The target is a toxin from Alteromonadales; the sequence shown may be just one of its domains.

Target sequence: MAKYRLSTAADQDFEQLFGYGIDNFGLAQAKSYVDGLIIQFQSIAENPLHYQAVDHIRKGYRRSVYGKHAIYYLVSSDCVDVMRILRAENLKAAFE

Starting minibinder: MNKSKYDIYLLIAKPDPDGYIGNLKWVPYPKDITKKEFEKLVKELKKEGYKPITEDKIKKLIQ

The two are predicted to dock like this:
């Protein structure tokens, strides 16, 4: 089965984004956003080469965007490793 | 039969030996759970090898 893992840094990123959501929008809305984010992790694991390679940021990394966050991940033989989950700054990409 | 309404959700995961985490899932709790009951249930999850992701934030939502 295709699977994903979060690195220690991505775990911290995830906790921060979920905590921010709880504090600013409440648990129900934060959970709804996180449910979608988890589905995106599953989608990445099922099609690991589907999303854009970003070797110019870090060799071997790929990037998938969900909502307001960019998911940076590495592909290994049996799974994908989510390395960071950062606020997306895609305004330049939208203008290019 | 008799189900409490759930308004409290804790995200948990299971760590691999290298410390990376996977298998994220929700554990629901009754909306009227106390902090002591929550802490006890989370302690049992930790004994089973689960890592709570946002325990402190969720505990703050409980009286």
């Amino acid at each position: 089965m295709a699977k994903y893992r979060l690195s220690t840094a991505a775990d911290q990123d995830f906790e921060q984004l979920f905590g921010y959501g709880i504090d600013n929008f409440g648990l129900a809305q934060a959970k709804s956003y996180v449910d979608g984010l988890i589905i995106q992790f599953q989608s990445i694991a099922e099609n690991p080469l589907h999303y854009q390679a970003v070797d110019h940021i870090r060799k071997g990394y790929r990037r998938s965007v969900y909502g307001k966050h960019a998911i940076y991940y590495l592909v290994s033989s049996d799974c994908v490793d989510v390395m960071r989950i950062l606020r997306a700054e895609n305004l330049k990409a939208a203008f290019e | 039969m008799n189900k409490s309404k759930y308004d409290i959700y804790l995200l948990i995961a299971k760590p691999d030996p290298d410390g990376y985490i996977g298998n994220l899932k929700w554990v629901p709790y009754p909306k009227d759970i106390t902090k002591k009951e929550f802490e006890k249930l989370v302690k049992e999850l930790k004994k089973e090898g689960y890592k709570p992701i946002t325990e402190d934030k969720i505990k703050k939502l409980i009286q």

All structures and effects on binding described here come from computation, not from experiment.

## Mutant 1

Problem: What does Asp18→Asn do in a loop of the binder?

Solution: It is predicted to be harmful. Asp18 forms a salt bridge with the target's Arg5, whereas Asn has no lasting contact with the target. The two side chains are nearly the same shape, so the lost negative charge is the likely cause. The starting design remains the incumbent, the best so far.

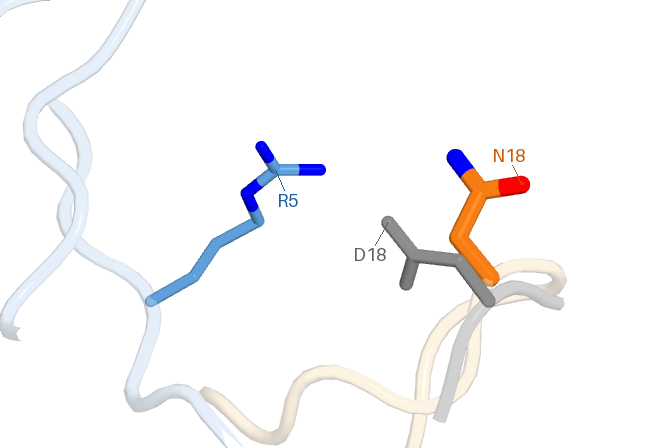
Asp18→Asn beside the target's Arg5, with the old side chain in gray, the new one in orange and target residues in blue. Each close-up shows one of several predicted models, with close polar atoms joined by dashes; the text counts only contacts that most of the models share.

## Mutant 2

Problem: How does Gly22→Tyr fare in the binder's second strand?

Solution: This mutation is predicted to be beneficial, and the mutant becomes the incumbent. Both Gly and Tyr only graze the target's Tyr4, so the contacts offer little explanation. Tyr generally suits a β-strand better than flexible Gly and may steady this one.

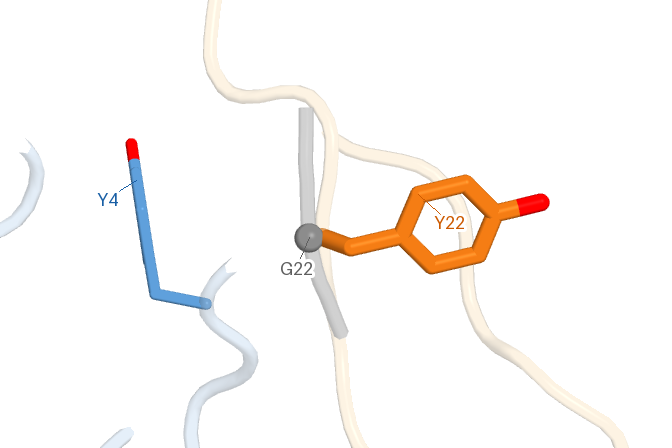
Gly22→Tyr with the target's Tyr4.

## Mutant 3

Problem: What follows from Thr54→Met in a binder loop?

Solution: The change is predicted to be neutral and is not kept. Like Thr, Met rests against Glu15 and Phe18 on a target helix. The binder's Lys57 also gains a contact with the target's Ile22, with no evident benefit.

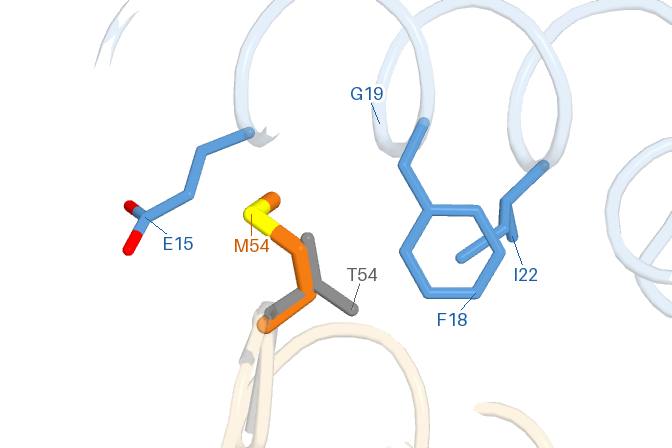
Thr54→Met with the target's Glu15, Phe18, Gly19 and Ile22.

## Mutant 4

Problem: Does Tyr29→Phe, which removes a hydroxyl from a binder loop, matter?

Solution: It is predicted to be helpful and joins Tyr22 in the incumbent. Neither ring makes a consistent contact with the target, and the binder's Thr54 even loses touch with the target's Glu15. The contacts do not account for the gain, which may arise within the binder's own fold.

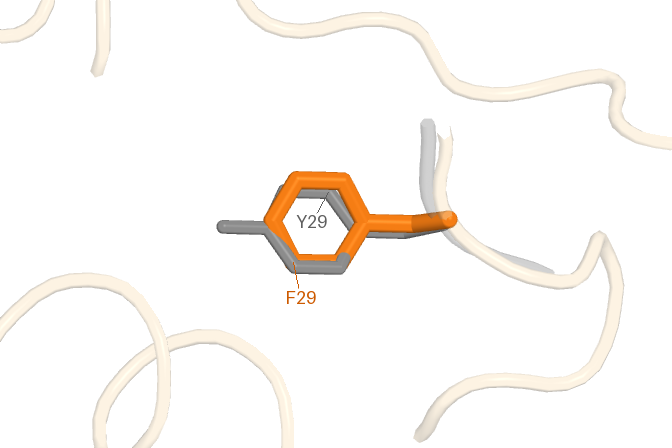
Tyr29→Phe, with no target residue near enough to be drawn.

## Mutant 5

Problem: What happens with Thr54→Leu?

Solution: Leu is predicted to be beneficial and is carried forward. In the incumbent, Thr54 reaches only the target's Phe18, while Leu lies against both Phe18 and Glu15. Met reached the same pair in an earlier background without a gain, so the branched, nonpolar shape of Leu probably fits this surface better.

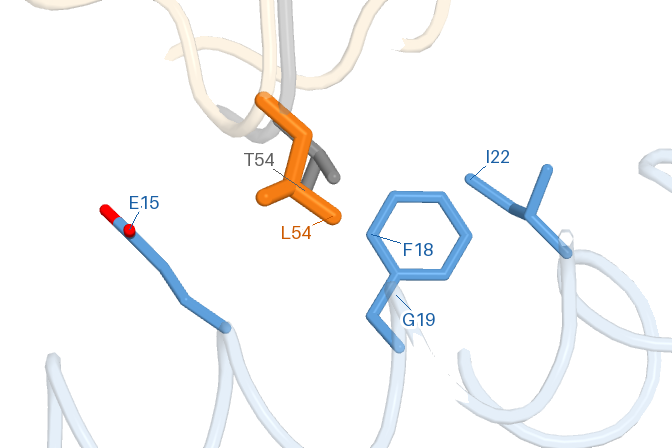
Thr54→Leu with the target's Glu15, Phe18, Gly19 and Ile22.

## Mutant 6

Problem: How does the binder's first strand take Leu11→Arg?

Solution: The mutation is predicted to be severely deleterious, so Leu stays. Leu11 sits against the target's Phe14, and Arg touches both Phe14 and Ile38. The extra contact brings a charged group into a hydrophobic patch, where it probably gives up water without finding a compensating partner.

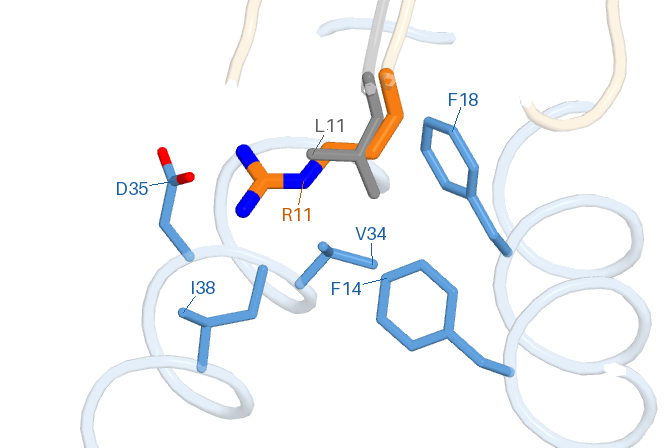
Leu11→Arg with the target's Phe14, Phe18, Val34, Asp35 and Ile38.

## Mutant 7

Problem: What is the effect of Ile21→Pro in the binder's second strand?

Solution: Pro is predicted to be very harmful and is discarded. Ile21 makes a backbone-to-backbone hydrogen bond with the target's Leu6 and nestles against Leu6 and Asp11. Pro loses all of this and merely brushes Arg5, while the binder's Tyr20 parts from the target's Asp81. With no amide hydrogen and a constrained backbone, Pro likely disrupts the pairing of binder and target strands.

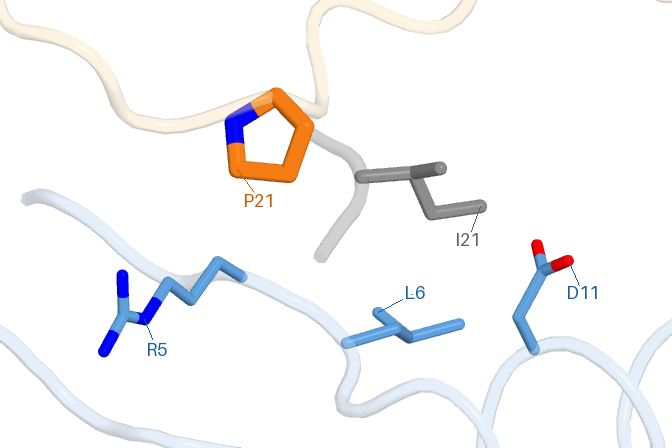
Ile21→Pro with the target's Arg5, Leu6 and Asp11.

## Mutant 8

Problem: And Ile21→Tyr, at the same position?

Solution: This is predicted to be deleterious, and the incumbent stands. Tyr keeps the backbone bond to the target's Leu6 and the contact with Asp11, but no longer leans on Leu6. The binder's Leu24 takes up that contact, and its Gly19 backbone hydrogen-bonds to the target's Thr8. However, the binder's Tyr22, which touches the target's Arg5 in the incumbent, loses it, and Ile53 leaves the target's Phe14. The bulky ring seems to unsettle its surroundings.

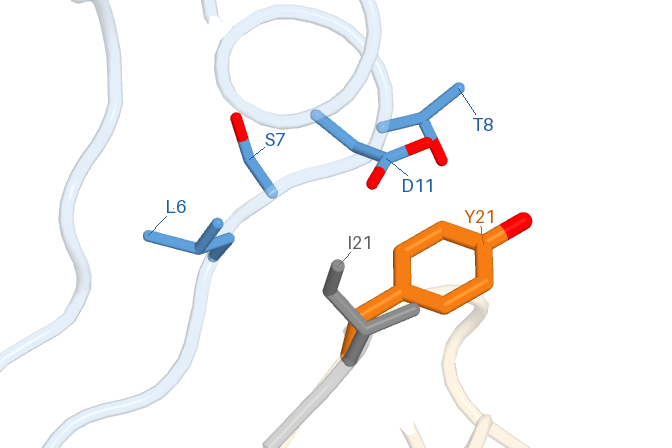
Ile21→Tyr with the target's Leu6, Ser7, Thr8 and Asp11.

## Mutant 9

Problem: What comes of Leu24→Ala in the loop after the binder's second strand?

Solution: The smaller residue is predicted to be harmful and is not adopted. Leu24 presses against the target's Phe14 and Ile38, whereas Ala only skims Tyr4 and Ile38. The binder's Tyr22 also loses the target's Arg5. A methyl group is probably too small to cover this hydrophobic patch.

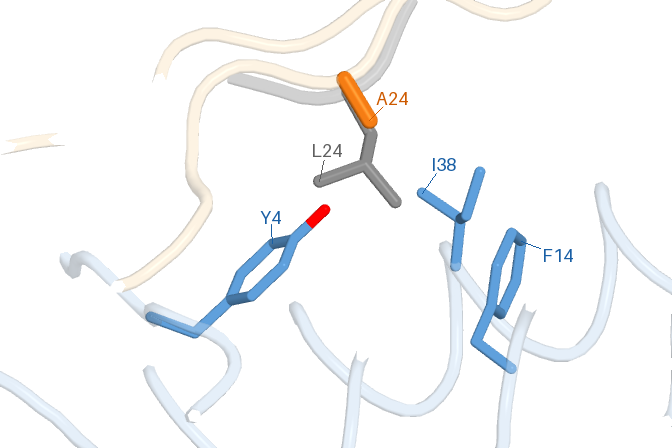
Leu24→Ala with the target's Tyr4, Phe14 and Ile38.

## Mutant 10

Problem: How does Tyr9→Arg in the binder's first strand affect the design?

Solution: It is predicted to be strongly deleterious, and Tyr is retained. Tyr9 lies along the target's Lys31, a natural arrangement for a ring and a lysine's hydrocarbon stem. Arg still touches Lys31 but puts one positive charge next to another, so repulsion is a likely cause.

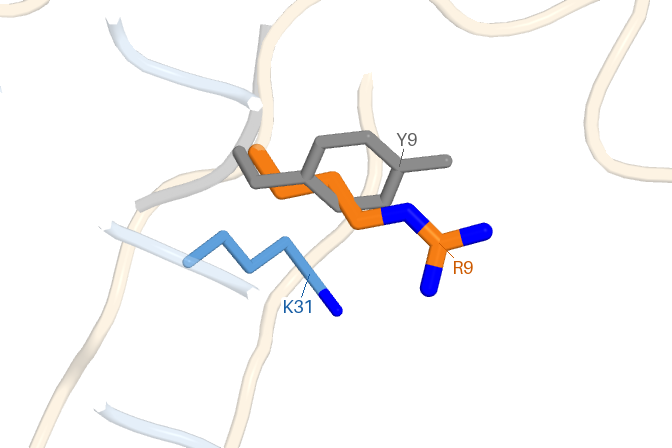
Tyr9→Arg with the target's Lys31.

## Mutant 11

Problem: Does Ile8→Leu, an exchange of isomers in a binder loop, make a difference?

Solution: The exchange is predicted to be harmless, but with no gain it is left out. Ile8 has only a glancing contact with the target's Leu27, and Leu settles against it more fully. Closer contact at this spot apparently adds little.

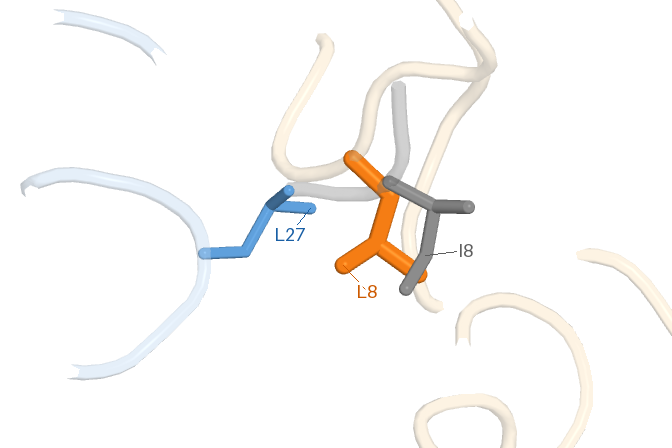
Ile8→Leu with the target's Leu27.

## Mutant 12

Problem: What does Leu54→Lys do to the incumbent?

Solution: Lys is predicted to be harmful, so Leu remains. Both touch the target's Glu15 and Phe18, and although Glu15 is negative, Lys forms no salt bridge with it. Together with the Thr and Met results, this suggests that shape and nonpolar character matter more here than simply reaching those two residues.

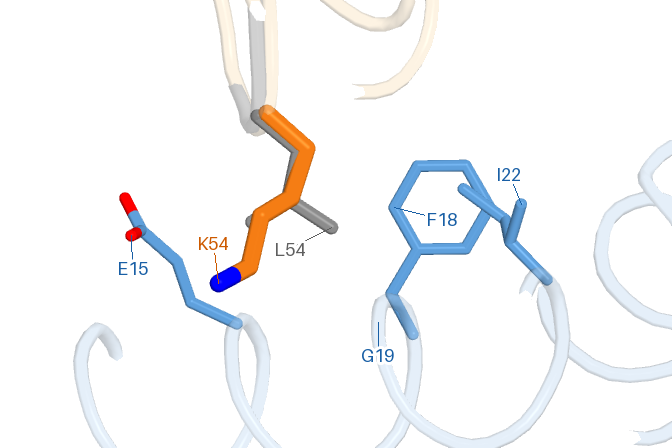
Leu54→Lys with the target's Glu15, Phe18, Gly19 and Ile22.

## Mutant 13

Problem: How does Leu61→Ile fare in the binder's second helix?

Solution: The mutation is predicted to be neutral, leaving the incumbent unchanged. Either side chain meets the target's Leu27. They share size and hydrophobicity, and this contact seems indifferent to where the chain branches.

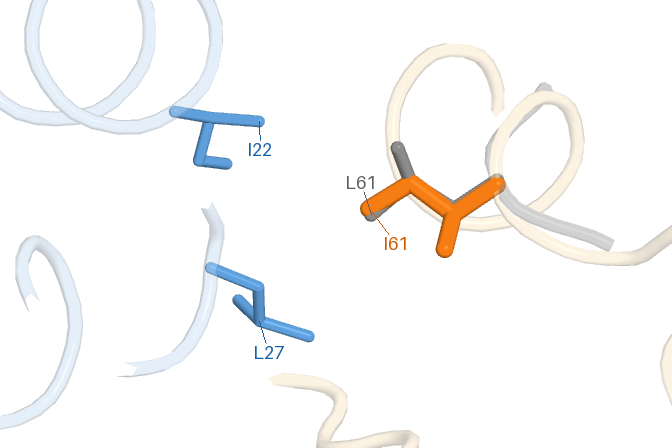
Leu61→Ile with the target's Ile22 and Leu27.

## Mutant 14

Problem: What is the result of Ile21→Trp?

Solution: Trp is predicted to be deleterious and is dropped. It preserves the backbone bond to the target's Leu6, touches Asp11 and Glu15, and adds a hydrogen bond to Asp11. Yet its side chain misses Leu6, and as in the Tyr21 mutant, the binder's Tyr22 and Ile53 lose the target's Arg5 and Phe14, respectively. The new hydrogen bond apparently cannot make up for a poorer fit.

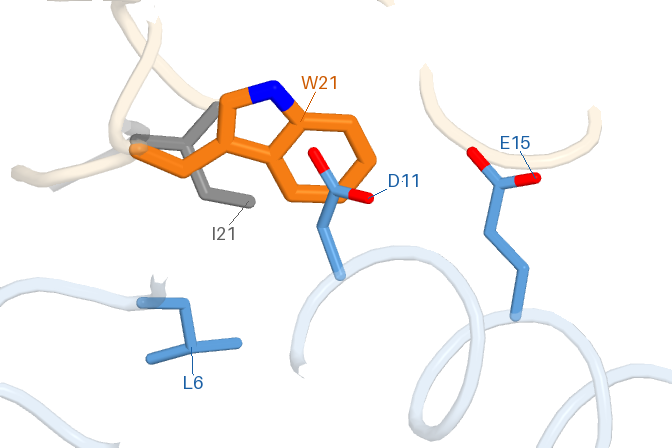
Ile21→Trp with the target's Leu6, Asp11 and Glu15.

## Mutant 15

Problem: What happens when the binder carries Leu24→Arg?

Solution: This mutation is predicted to be highly harmful and is set aside. Arg forms a salt bridge with the target's Asp11 and still touches Phe14, but gives up Ile38. The binder's Ile21 also loses its side-chain contact with the target's Leu6, and Ile53 loses Phe14. Considered alongside Ala, this suggests that the site needs nonpolar bulk, for which a salt bridge is no substitute.

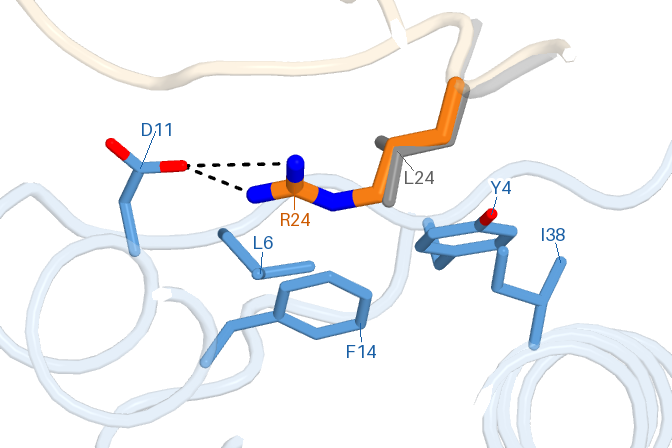
Leu24→Arg with the target's Tyr4, Leu6, Asp11, Phe14 and Ile38.

## Mutant 16

Problem: How does Ile21→Leu compare with the incumbent?

Solution: It is predicted to be neutral, so Ile stays. Leu keeps the backbone bond to the target's Leu6 and the contact with Asp11, but cedes the side-chain contact with Leu6 to the binder's Leu24, which leaves Phe14. The binder's Tyr22 loses the target's Arg5 here too, so that loss alone is unlikely to explain the aromatic mutants. Unlike them, this mutant keeps the binder's Ile53 on Phe14, perhaps because Leu matches Ile in size.

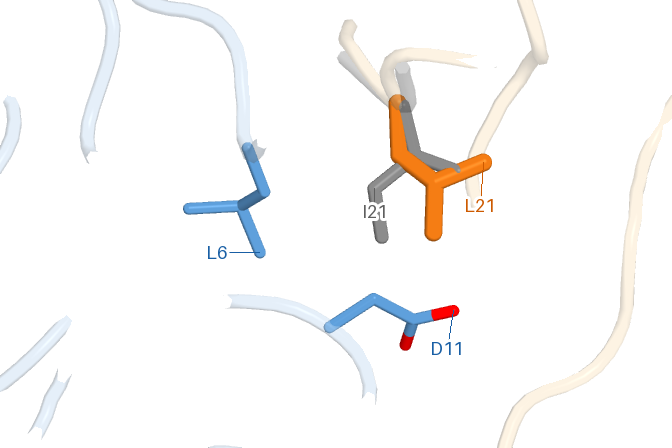
Ile21→Leu with the target's Leu6 and Asp11.

## Mutant 17

Problem: What does Tyr22→Leu do in the binder's second strand?

Solution: The change is predicted to be harmful, and Tyr keeps its place. Both side chains touch the target's Arg5, while the binder's Leu24 shifts from the target's Phe14 to Phe41. Leu24 also left Phe14 in the neutral Leu21 mutant, so the contacts give no clear answer. Tyr may support the strand better than either Gly or Leu, or offer Arg5 a more suitable flat face.

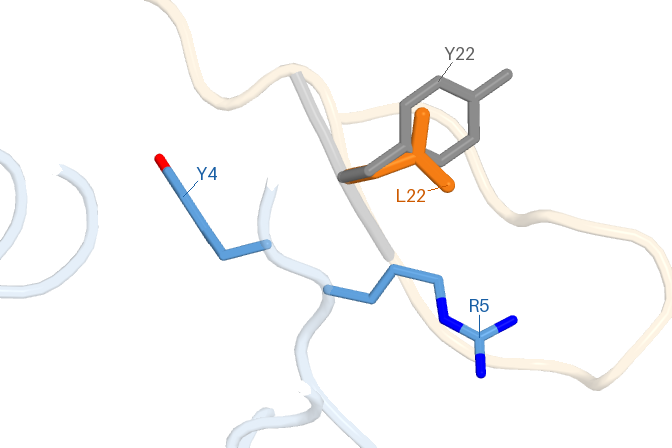
Tyr22→Leu with the target's Tyr4 and Arg5.

## Mutant 18

Problem: What follows from Ile21→Ala?

Solution: Ala is predicted to be deleterious and is not kept. The backbone bond to the target's Leu6 survives, but the side-chain contacts with Leu6 and Asp11 vanish. The binder's Lys51 also loses a salt bridge with the target's Glu15, and Ile53 loses Phe14. With Ala seemingly too small and the aromatics too large, a medium aliphatic side chain appears to fit best.

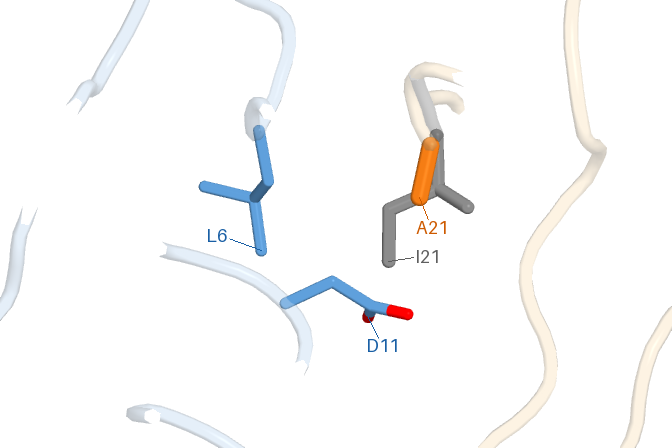
Ile21→Ala with the target's Leu6 and Asp11.

## Mutant 19

Problem: Does Asp7→Thr, which removes a charge from a binder loop, change anything?

Solution: It is predicted to be harmless, though no improvement, and the incumbent is retained. Asp and Thr both sit at the fringe of the target's Leu27. Unlike the binder's Asp18, this aspartate has no salt bridge with the target to lose, which probably explains the tolerance.

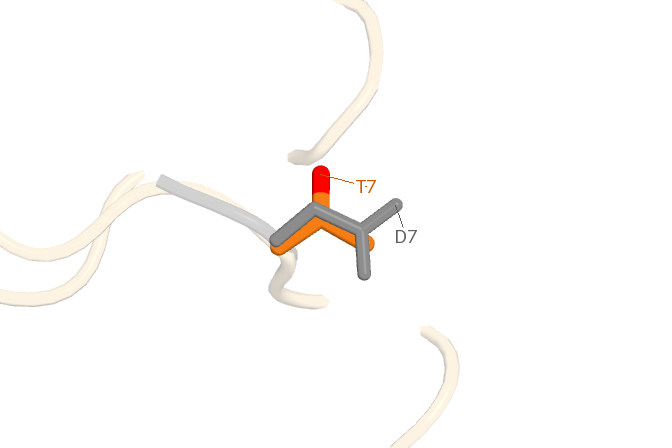
Asp7→Thr, with no target residue near enough to be drawn.

## The final design

The best design overall is mutant 5, which carries Gly22→Tyr + Tyr29→Phe + Thr54→Leu. It is predicted to bind far better than the starting design, and its interface is modelled with confidence.

Final sequence: MNKSKYDIYLLIAKPDPDGYIYNLKWVPFPKDITKKEFEKLVKELKKEGYKPILEDKIKKLIQ

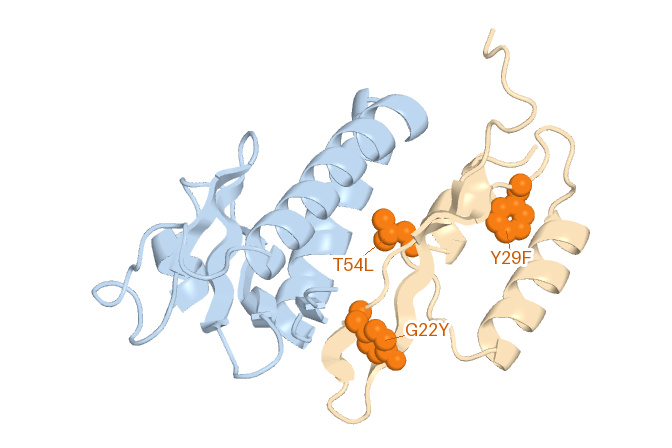
The final complex, with the target in pale blue, the binder in pale orange and the side chains that differ from the start as orange spheres.

## What this target wants

Along the target's strand, the predictions favor a binder strand that hydrogen-bonds to the backbone of Leu6. Binder position 21 supplies that bond and does best with Ile or Leu, while position 22 prefers Tyr to Gly or Leu. The target's Arg5 favors negative charge, supplied by the binder's Asp18 and the unvaried Asp16.

Across the target's helices, the predictions favor nonpolar cover: Leu at binder positions 11 and 24 for the patch around Phe14 and Ile38, and Leu at 54 for Phe18 and Glu15. The binder's Tyr9 suits the target's Lys31. Near the target's Leu27, either Leu or Ile serves at binder positions 8 and 61. Away from the interface, Phe is favored over Tyr at binder position 29.

Other binder residues contribute to the modelled interface but were never varied. Tyr20 lies along the target's Arg5, Leu6 and Ser7; Trp26 covers Phe18, Lys31 and Val34 and hydrogen-bonds to Asp35; and Ile53 and Ile58 meet Phe14 and Leu27, respectively. The binder's Lys51 forms salt bridges with the target's Asp11 and Glu15, and Lys57 with Asp23.

The predictions weigh most heavily against Pro at binder position 21 and Arg at 9, 11 or 24. They also disfavor Lys at 54, aromatic rings at 21, Ala at 21 or 24, and removing the charge at 18, and they do not reward a new salt bridge or hydrogen bond that comes at the expense of hydrophobic fit.